# Mutating a nanobody against an MmcQ/YjbR family protein

The target was an MmcQ/YjbR family DNA-binding protein from Lactobacillaceae.

Target sequence: MKREKLFKFIEQKYGVLPETLWEKHPSYCVFRHNRNRKWFGIVMNVKRSSLGISQTGSEDVLDIKLDPETVEIIQNLDGFMPAYHMNKTNWISIRIGKVDDDQIFKLVDKSYKLTK

Starting nanobody, numbered sequentially along the chain: QVQLQESGGGLVQAGGSLRLSCTTSGFTFSRYQMSWFRQAPGEEREFVGAIDGSDGSTYYADSVKGRFTISRDNAKNTFYLQMNSLKTEDTAVYYCAAEEGGDLGATSAPLLNYWGQGTQVTVSS

A model of the two together, with the target as the first chain:
């Protein structure tokens, strides 16, 4: 999916808008809880070479927090990878153009609940 | 205004120990990840470890796990890096850093907005 569809889902379900916290990285968007300010998602446009992908260009990845057992299982599935810029034990990167939209929405909901 | 300042750097022999301090102002620890990074000449800043300001849990890079310990003193607005069993490859400028809301998640320099000025640690053979 495109990032705009993901952002709309997050706003409609949780009432959370994206925040841009880094002037040098305007494509980096954080989603965090209103009460405790904890992050439950980060969307970044990243060069594929920085992800260890032997291809040119950039794509959107979503980082979410999951329990370590789930991270260990799914990081080896197609469209998933060890977390970019985040703790690789509790976070995972999702290539949102390569994974089914409904699966992404379910995983975002898990991250939201885990950080609540 | 958020400020961080490292102290305690110096020259130490391999196998030795050193304790770094990061004194902070302008925020309370409870909502922040407080982190240590290091940078060797010609390299990028490398994550060393972090402590959660709310519950005191810690997360370490594999290269320092078991040798380095992060702790905090909320009353003094200070957090520490205790470095034991030092190796020559630990030679670097050490930076403390902080970011709100990352929950020990942020392990790359681009995701942290608040930085100290750095302190040199040199481990001689």
């Amino acid at each position: 999916m495109k990032r705009e569809k993901l952002f709309k889902f997050i706003e409609q379900k949780y009432g959370v808008l994206p925040e841009t916290l880094w002037e040098k990285h305007p494509s980096y968007c954080v989603f965090r809880h209103n009460r405790n300010r904890k992050w439950f998602g980060i969307v970044m446009n990243v060069k594929r070479s920085s992800l260890g992908i032997s291809q040119t260009g950039s794509e959107d990845v979503l980082d979410i927090k999951l329990d370590p057992e789930t991270v260990e299982i799914i990081q080896n599935l197609d469209g998933f990878m060890p977390a970019y810029h985040m703790n690789k034990t509790n976070w995972i990167s999702i290539r949102i153009g390569k994974v089914d939209d409904d699966q992404i929405f379910k995983l975002v909901d898990k991250s939201y609940k885990l950080t609540k | 205004q958020v400020q961080l300042q490292e102290s305690g750097g110096g020259l130490v022999q391999a196998g030795g120990s050193l304790r770094l301090s990061c004194t902070t102002s302008g925020f309370t620890f409870s909502r922040y990840q407080m982190s240590w990074f290091r940078q060797a000449p010609g390299e990028e800043r490398e994550f060393v470890g972090a402590i959660d300001g709310s519950d005191g849990s810690t997360y370490y890079a594999d290269s320092v796990k078991g040798r380095f310990t992060i702790s905090r003193d909320n009353a003094k607005n200070t957090f520490y890096l205790q470095m034991n069993s030092l190796k020559t490859e630990d030679t670097a400028v050490y930076y403390c850093a902080a970011e709100e809301g990352g929950d020990l998640g942020a392990t790359s320099a681009p995701l942290l907005n608040y930085w100290g000025q750095g302190t040199q640690v040199t481990v001689s053979s």

Every structure and every verdict on binding here came from prediction, not measurement.

## 1. Leucine 112 to phenylalanine

The first mutant changed leucine 112 to phenylalanine in the binder's CDR3, where the leucine only grazed the target's Trp22. Computed binding went up, and this mutant became the template, the design on which further mutations were made. Phe112 was just as marginal a neighbour of Trp22, so the contacts did not explain the gain.

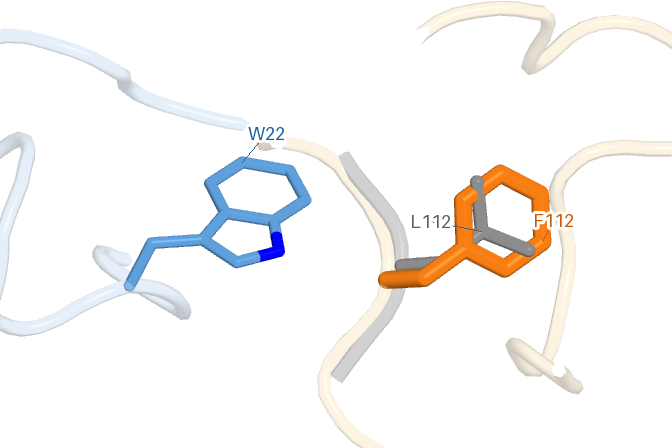
Leucine 112 to phenylalanine, with the old side chain in gray, the new one in orange and the target's Trp22 in blue. Throughout, dashed lines are the polar contacts of just the one model drawn; the text follows the consensus of the predictions, so the two can differ.

## 2. Glutamate 100 to aspartate and glycine 105 to proline

In CDR3, Glu100 formed a salt bridge with the target's Arg32, lay against Arg37 and made a backbone hydrogen bond to Trp39. The binder's Gly105 paired backbone to backbone with the target's Asn87.

Together the mutations lowered computed binding, and neither was kept. Asp100 retained the salt bridge and Pro105 the backbone bond, but the Arg37 contact disappeared. The binder also lost Gly101's backbone pairing with Trp39 and Asp103's salt bridge to the target's Lys38. Either the shorter acid or the rigid proline may have pulled the loop out of register.

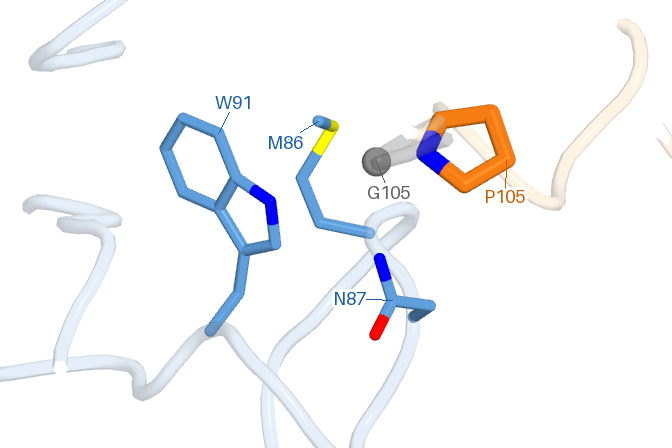
Glycine 105 to proline, with the target's Met86, Asn87 and Trp91.

## 3. Methionine 34 to leucine and proline 110 to glutamate

Met34, in CDR1, had no lasting contact with the target. Pro110, in CDR3, rested against the target's His25 and made a backbone hydrogen bond to Trp22.

Computed binding rose, and both mutations entered the template. Leu34 stayed out of the interface, while Glu110 kept the His25 contact, gave up the Trp22 bond and hydrogen-bonded to the target's Tyr28 and His85. A polar, more flexible residue plausibly suited these polar rings, although its effect could not be separated from that of Leu34.

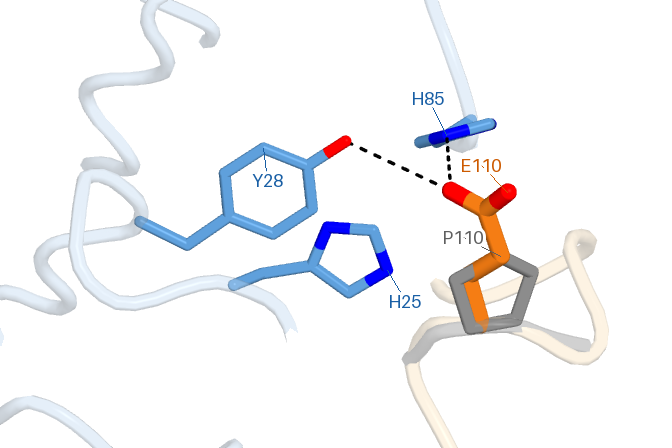
Proline 110 to glutamate, with the target's His25, Tyr28 and His85.

## 4. Threonine 107 to isoleucine

Thr107 of CDR3 sat against the target's Met86 and Asn87, with both its backbone and its hydroxyl bonded to the backbone of His85. With isoleucine, computed binding hardly moved, so the template kept threonine. Ile107 preserved the backbone pairing and the packing, though the hydroxyl bond went, as did the bond from the binder's Glu110 to Tyr28. The main chain and a branched shape seemed to matter more than the hydroxyl.

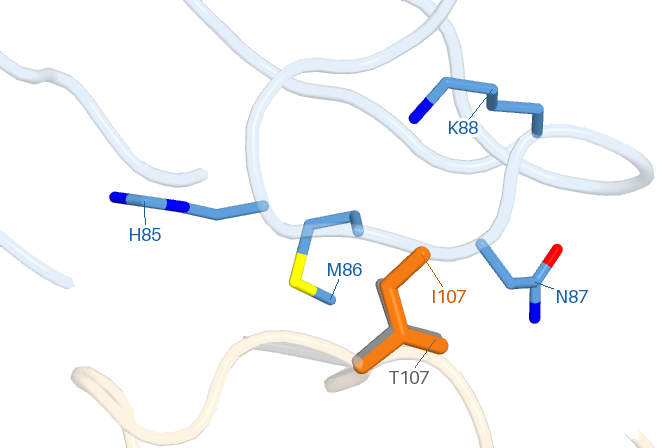
Threonine 107 to isoleucine, beside the target's His85, Met86, Asn87 and Lys88.

## 5. Arginine 31 to histidine and glycine 102 to leucine

Arg31 of CDR1 brushed the target's Arg37, and Gly102 of CDR3 lay just within reach of its Trp39, Met86 and Trp91. Computed binding went down for this pair, leaving the template unchanged.

His31 skimmed the target's Asn36, and Leu102 settled against Trp39, which the binder's Glu99 no longer contacted. Elsewhere in CDR3, Asp103 regained its salt bridge to Lys38, and the backbone bond to Trp22 passed from Leu111 to Glu110. Bulk at position 102 may have displaced the loop, but neither mutation was tested alone.

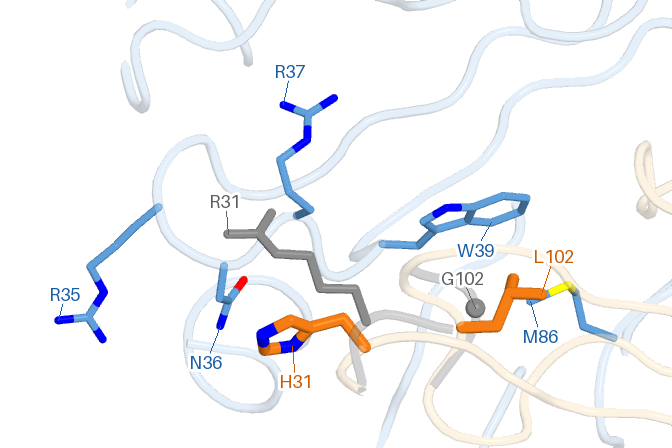
Glycine 102 to leucine and arginine 31 to histidine, with the target's Arg35, Asn36, Arg37, Trp39 and Met86.

## 6. Glutamate 110 to threonine

The template's Glu110 leaned on the target's His25 and hydrogen-bonded to Tyr28 and His85. Threonine left computed binding about level and was not adopted. It lay against both histidines without those hydrogen bonds, while the binder's Thr107 gained a bond to the backbone of Met86. Glutamate's charge and polar bonds were apparently replaceable.

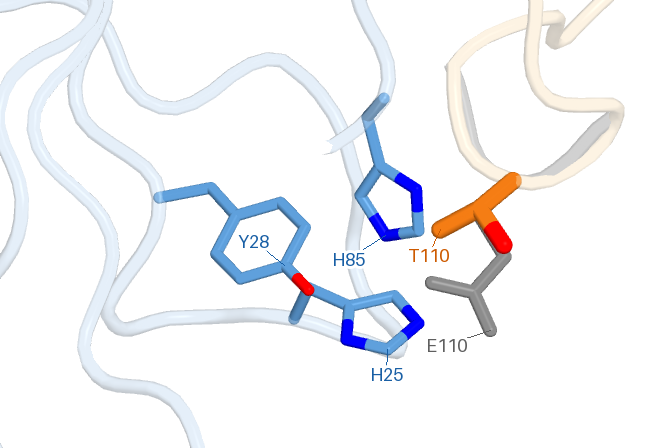
Glutamate 110 to threonine, among the target's His25, Tyr28 and His85.

## 7. Glutamate 99 to lysine

This mutation reversed the charge of Glu99, a CDR3 residue lying against the target's Trp39. Computed binding fell steeply, and the mutant was dropped.

Lys99 still touched Trp39, but the binder's Gly101 lost its backbone pairing with that residue, and Asp103 came away from the target's Lys38. The target's Trp22 now bonded to Glu110 and Asn113 of the binder in place of Leu111. Trp39 follows a basic stretch that includes Arg35, Arg37 and Lys38, so an added positive charge probably met repulsion and unsettled the loop.

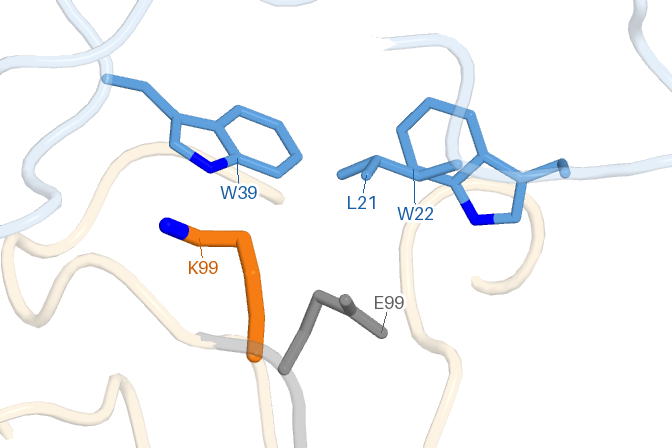
Glutamate 99 to lysine, with the target's Leu21, Trp22 and Trp39.

## 8. Leucine 104 to threonine

Leu104 of CDR3 engaged the target only through a backbone hydrogen bond to Asn87. Changing it to threonine raised computed binding, and the mutant became the new template.

Thr104 kept the backbone bond and added a side-chain bond to Asn87. The binder's Ala106 also came to rest on Trp39, and Glu110 on His85. A small polar residue likely suited the asparagine's amide better than leucine had, and may have let the whole loop seat more closely.

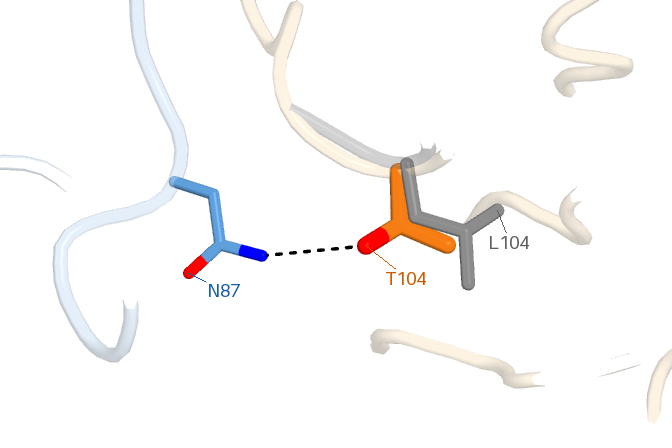
Leucine 104 to threonine, next to the target's Asn87.

## 9. Arginine 31 to leucine

In this template, Arg31 of CDR1 lay against the target's Arg37. Leucine made no real difference to computed binding, and arginine stayed. Leu31 made only glancing contact with the target's Asn36 and Arg37. Any relief from separating the positive charges may have been offset by lost packing, or both effects were small.

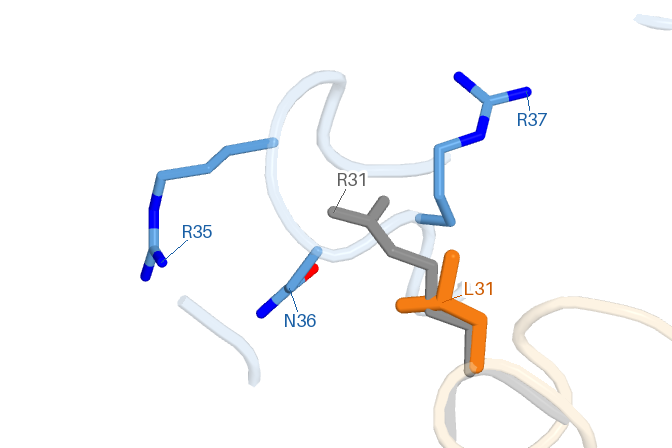
Arginine 31 to leucine, with the target's Arg35, Asn36 and Arg37.

## 10. Arginine 31 to serine

The same binder arginine, alongside the target's Arg37, was next shortened to serine. Computed binding again held steady, and the template stood. Ser31 only just reached the target's Asn36, which suggested that the contact with Arg37 contributed little.

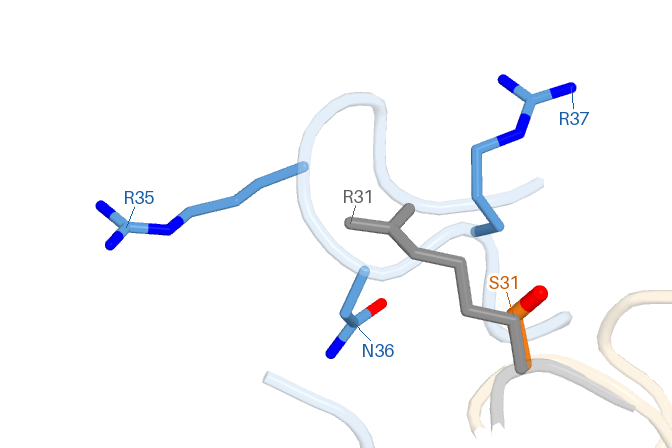
Arginine 31 to serine, near the target's Arg35, Asn36 and Arg37.

## 11. Glycine 105 to isoleucine and leucine 111 to serine

Within CDR3, Gly105 paired with the backbone of the target's Asn87. Leu111 nestled among the target's Trp22, Tyr28 and His85 and made a backbone hydrogen bond to Trp22.

A large drop in computed binding followed, and both mutations were discarded. The nanobody could no longer be placed reliably on the target, so there were no new contacts to read. Serine may have left the aromatic patch without its hydrophobic partner, isoleucine may have crowded the loop, or both.

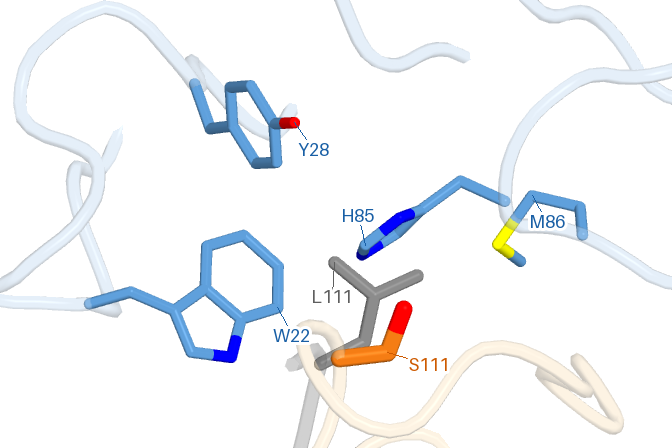
Leucine 111 to serine, with the target's Trp22, Tyr28, His85 and Met86.

## 12. Glutamate 110 to aspartate

By now the binder's Glu110 hydrogen-bonded to the target's His25, Tyr28 and His85 and lay against both histidines. Computed binding was essentially unchanged with aspartate, which was not carried forward. The shorter acid kept its bond and packing only with His25. As with threonine, the bonds to Tyr28 and His85 appeared dispensable.

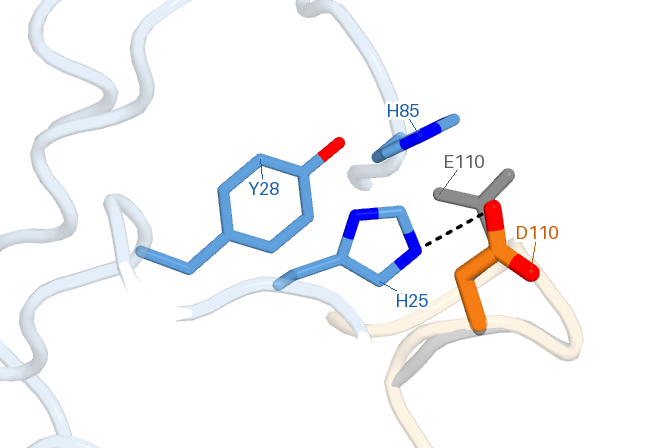
Glutamate 110 to aspartate, with the target's His25, Tyr28 and His85.

## 13. Aspartate 55 to glycine

Asp55 sat in CDR2 without any persistent contact with the target. Removing its side chain left computed binding much where it was, and the template was retained. Gly55 made no stable contact either, consistent with a position outside the interface.

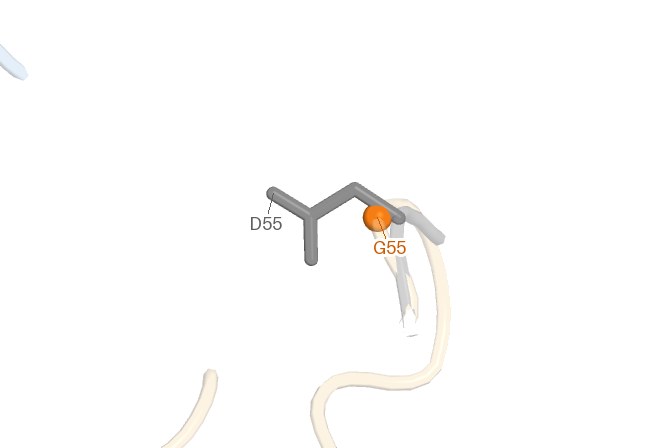
Aspartate 55 to glycine, with no target residue near enough to be drawn.

## 14. Arginine 31 to glutamine

Here a neutral amide replaced the binder's Arg31, the neighbour of the target's Arg37. No appreciable change in computed binding resulted, and glutamine was not kept. Gln31 touched Arg37 only lightly. With leucine, serine and glutamine all tolerated, Leu102 looked the likelier cause of the fall in mutant 5, though histidine itself remained untested alone.

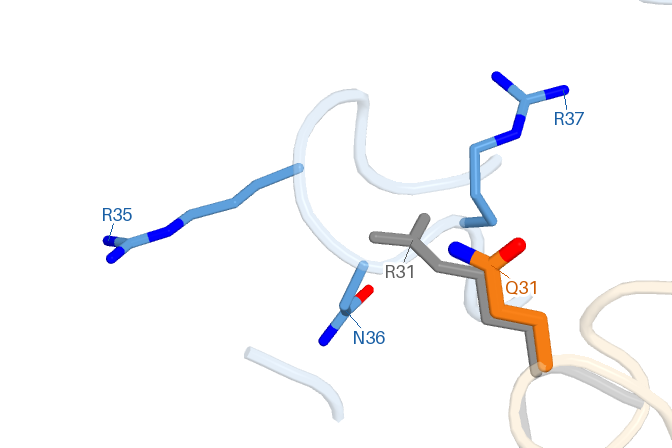
Arginine 31 to glutamine, beside the target's Arg35, Asn36 and Arg37.

## 15. Serine 54 to tyrosine

Ser54 of CDR2 hydrogen-bonded to the target's Lys38. With tyrosine in its place, computed binding stayed about the same, and the template kept serine. Tyr54 found no regular partner on the target. The lost bond was probably worth little, as is common where water competes for an exposed lysine.

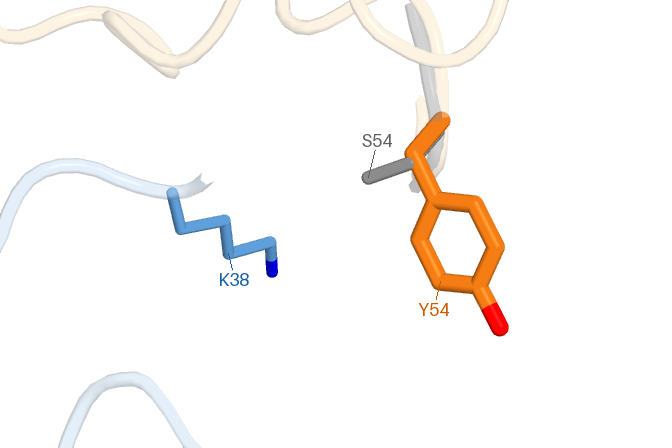
Serine 54 to tyrosine, with the target's Lys38.

## 16. Aspartate 52 to serine

Asp52, also in CDR2, formed a salt bridge with the target's Lys38. The mutation was roughly neutral for computed binding and was not taken up.

Ser52 had no sustained target contact, and the binder's Thr104 lost its side-chain bond to Asn87. The salt bridge therefore seemed optional, and the gain in mutant 8 may have owed more to the seating of the loop than to that hydroxyl bond.

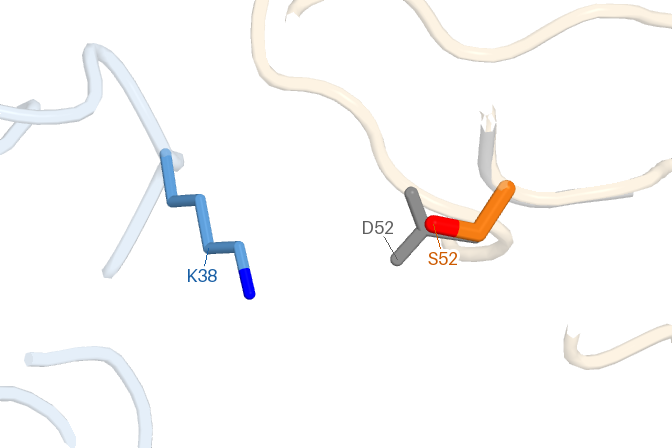
Aspartate 52 to serine, with the target's Lys38.

## 17. Glycine 101 to phenylalanine

Gly101 of CDR3 was hydrogen-bonded, main chain to main chain, with the target's Trp39. Phenylalanine sent computed binding sharply down, and glycine was retained.

The new ring pressed against the target's Trp39, Met86 and Trp91, but the backbone pairing was gone. The binder's Thr104 also lost its bonds to Asn87, and Ala106 left Trp39. Most likely glycine had allowed a close approach that the ring blocked, and the added hydrophobic contact could not compensate.

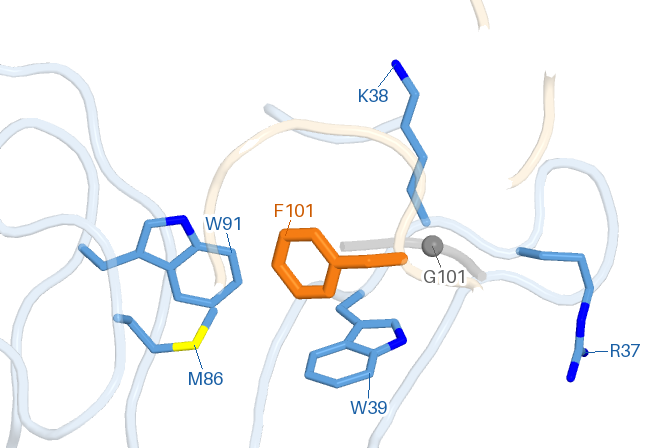
Glycine 101 to phenylalanine, with the target's Arg37, Lys38, Trp39, Met86 and Trp91.

## The final design

The best design was mutant 8, whose computed binding stood far above that of the starting nanobody. It carried methionine 34 to leucine, leucine 104 to threonine, proline 110 to glutamate and leucine 112 to phenylalanine, and its interface was predicted with confidence.

Final sequence: QVQLQESGGGLVQAGGSLRLSCTTSGFTFSRYQLSWFRQAPGEEREFVGAIDGSDGSTYYADSVKGRFTISRDNAKNTFYLQMNSLKTEDTAVYYCAAEEGGDTGATSAELFNYWGQGTQVTVSS

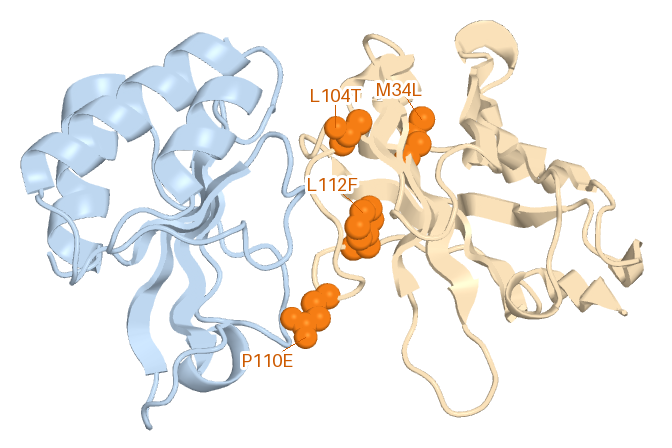
The whole final complex, with the target in pale blue, the binder in pale orange and the side chains that differ from the start as orange spheres.

## What this target wanted from a binder

The predictions favored an interface carried by CDR3, much of it through the main chain. Binder residues 100 and 101 bonded to the target's Trp39, residues 104 and 105 to Asn87, and residue 107 to His85. The best design kept glycine at 101, 102 and 105, with the clearest evidence at 101, since the others changed only in double mutants. Threonine was preferred to leucine at 104, and either threonine or isoleucine served at 107.

Acidic side chains suited the basic surface. The binder's Glu99 lay on Trp39, while Glu100 and Asp103 formed salt bridges with the target's Arg32 and Lys65, respectively. Further along the loop, hydrophobic Leu111 met the target's Trp22, Tyr28 and His85, although its contribution was never isolated. Phenylalanine was favored over leucine at 112, and position 110 accepted glutamate, aspartate or threonine. Binder positions 31, 52, 54 and 55 tolerated the single mutations tried.

The predictions argued against a positive charge at 99 and bulk at 101. Less certainly, they also argued against larger or more rigid residues at 102 and 105, a shorter acid at 100 and a small polar residue at 111. Every mutant seen to lose the backbone pairing between Gly101 and the target's Trp39 had lower computed binding, even when it gained side-chain contacts.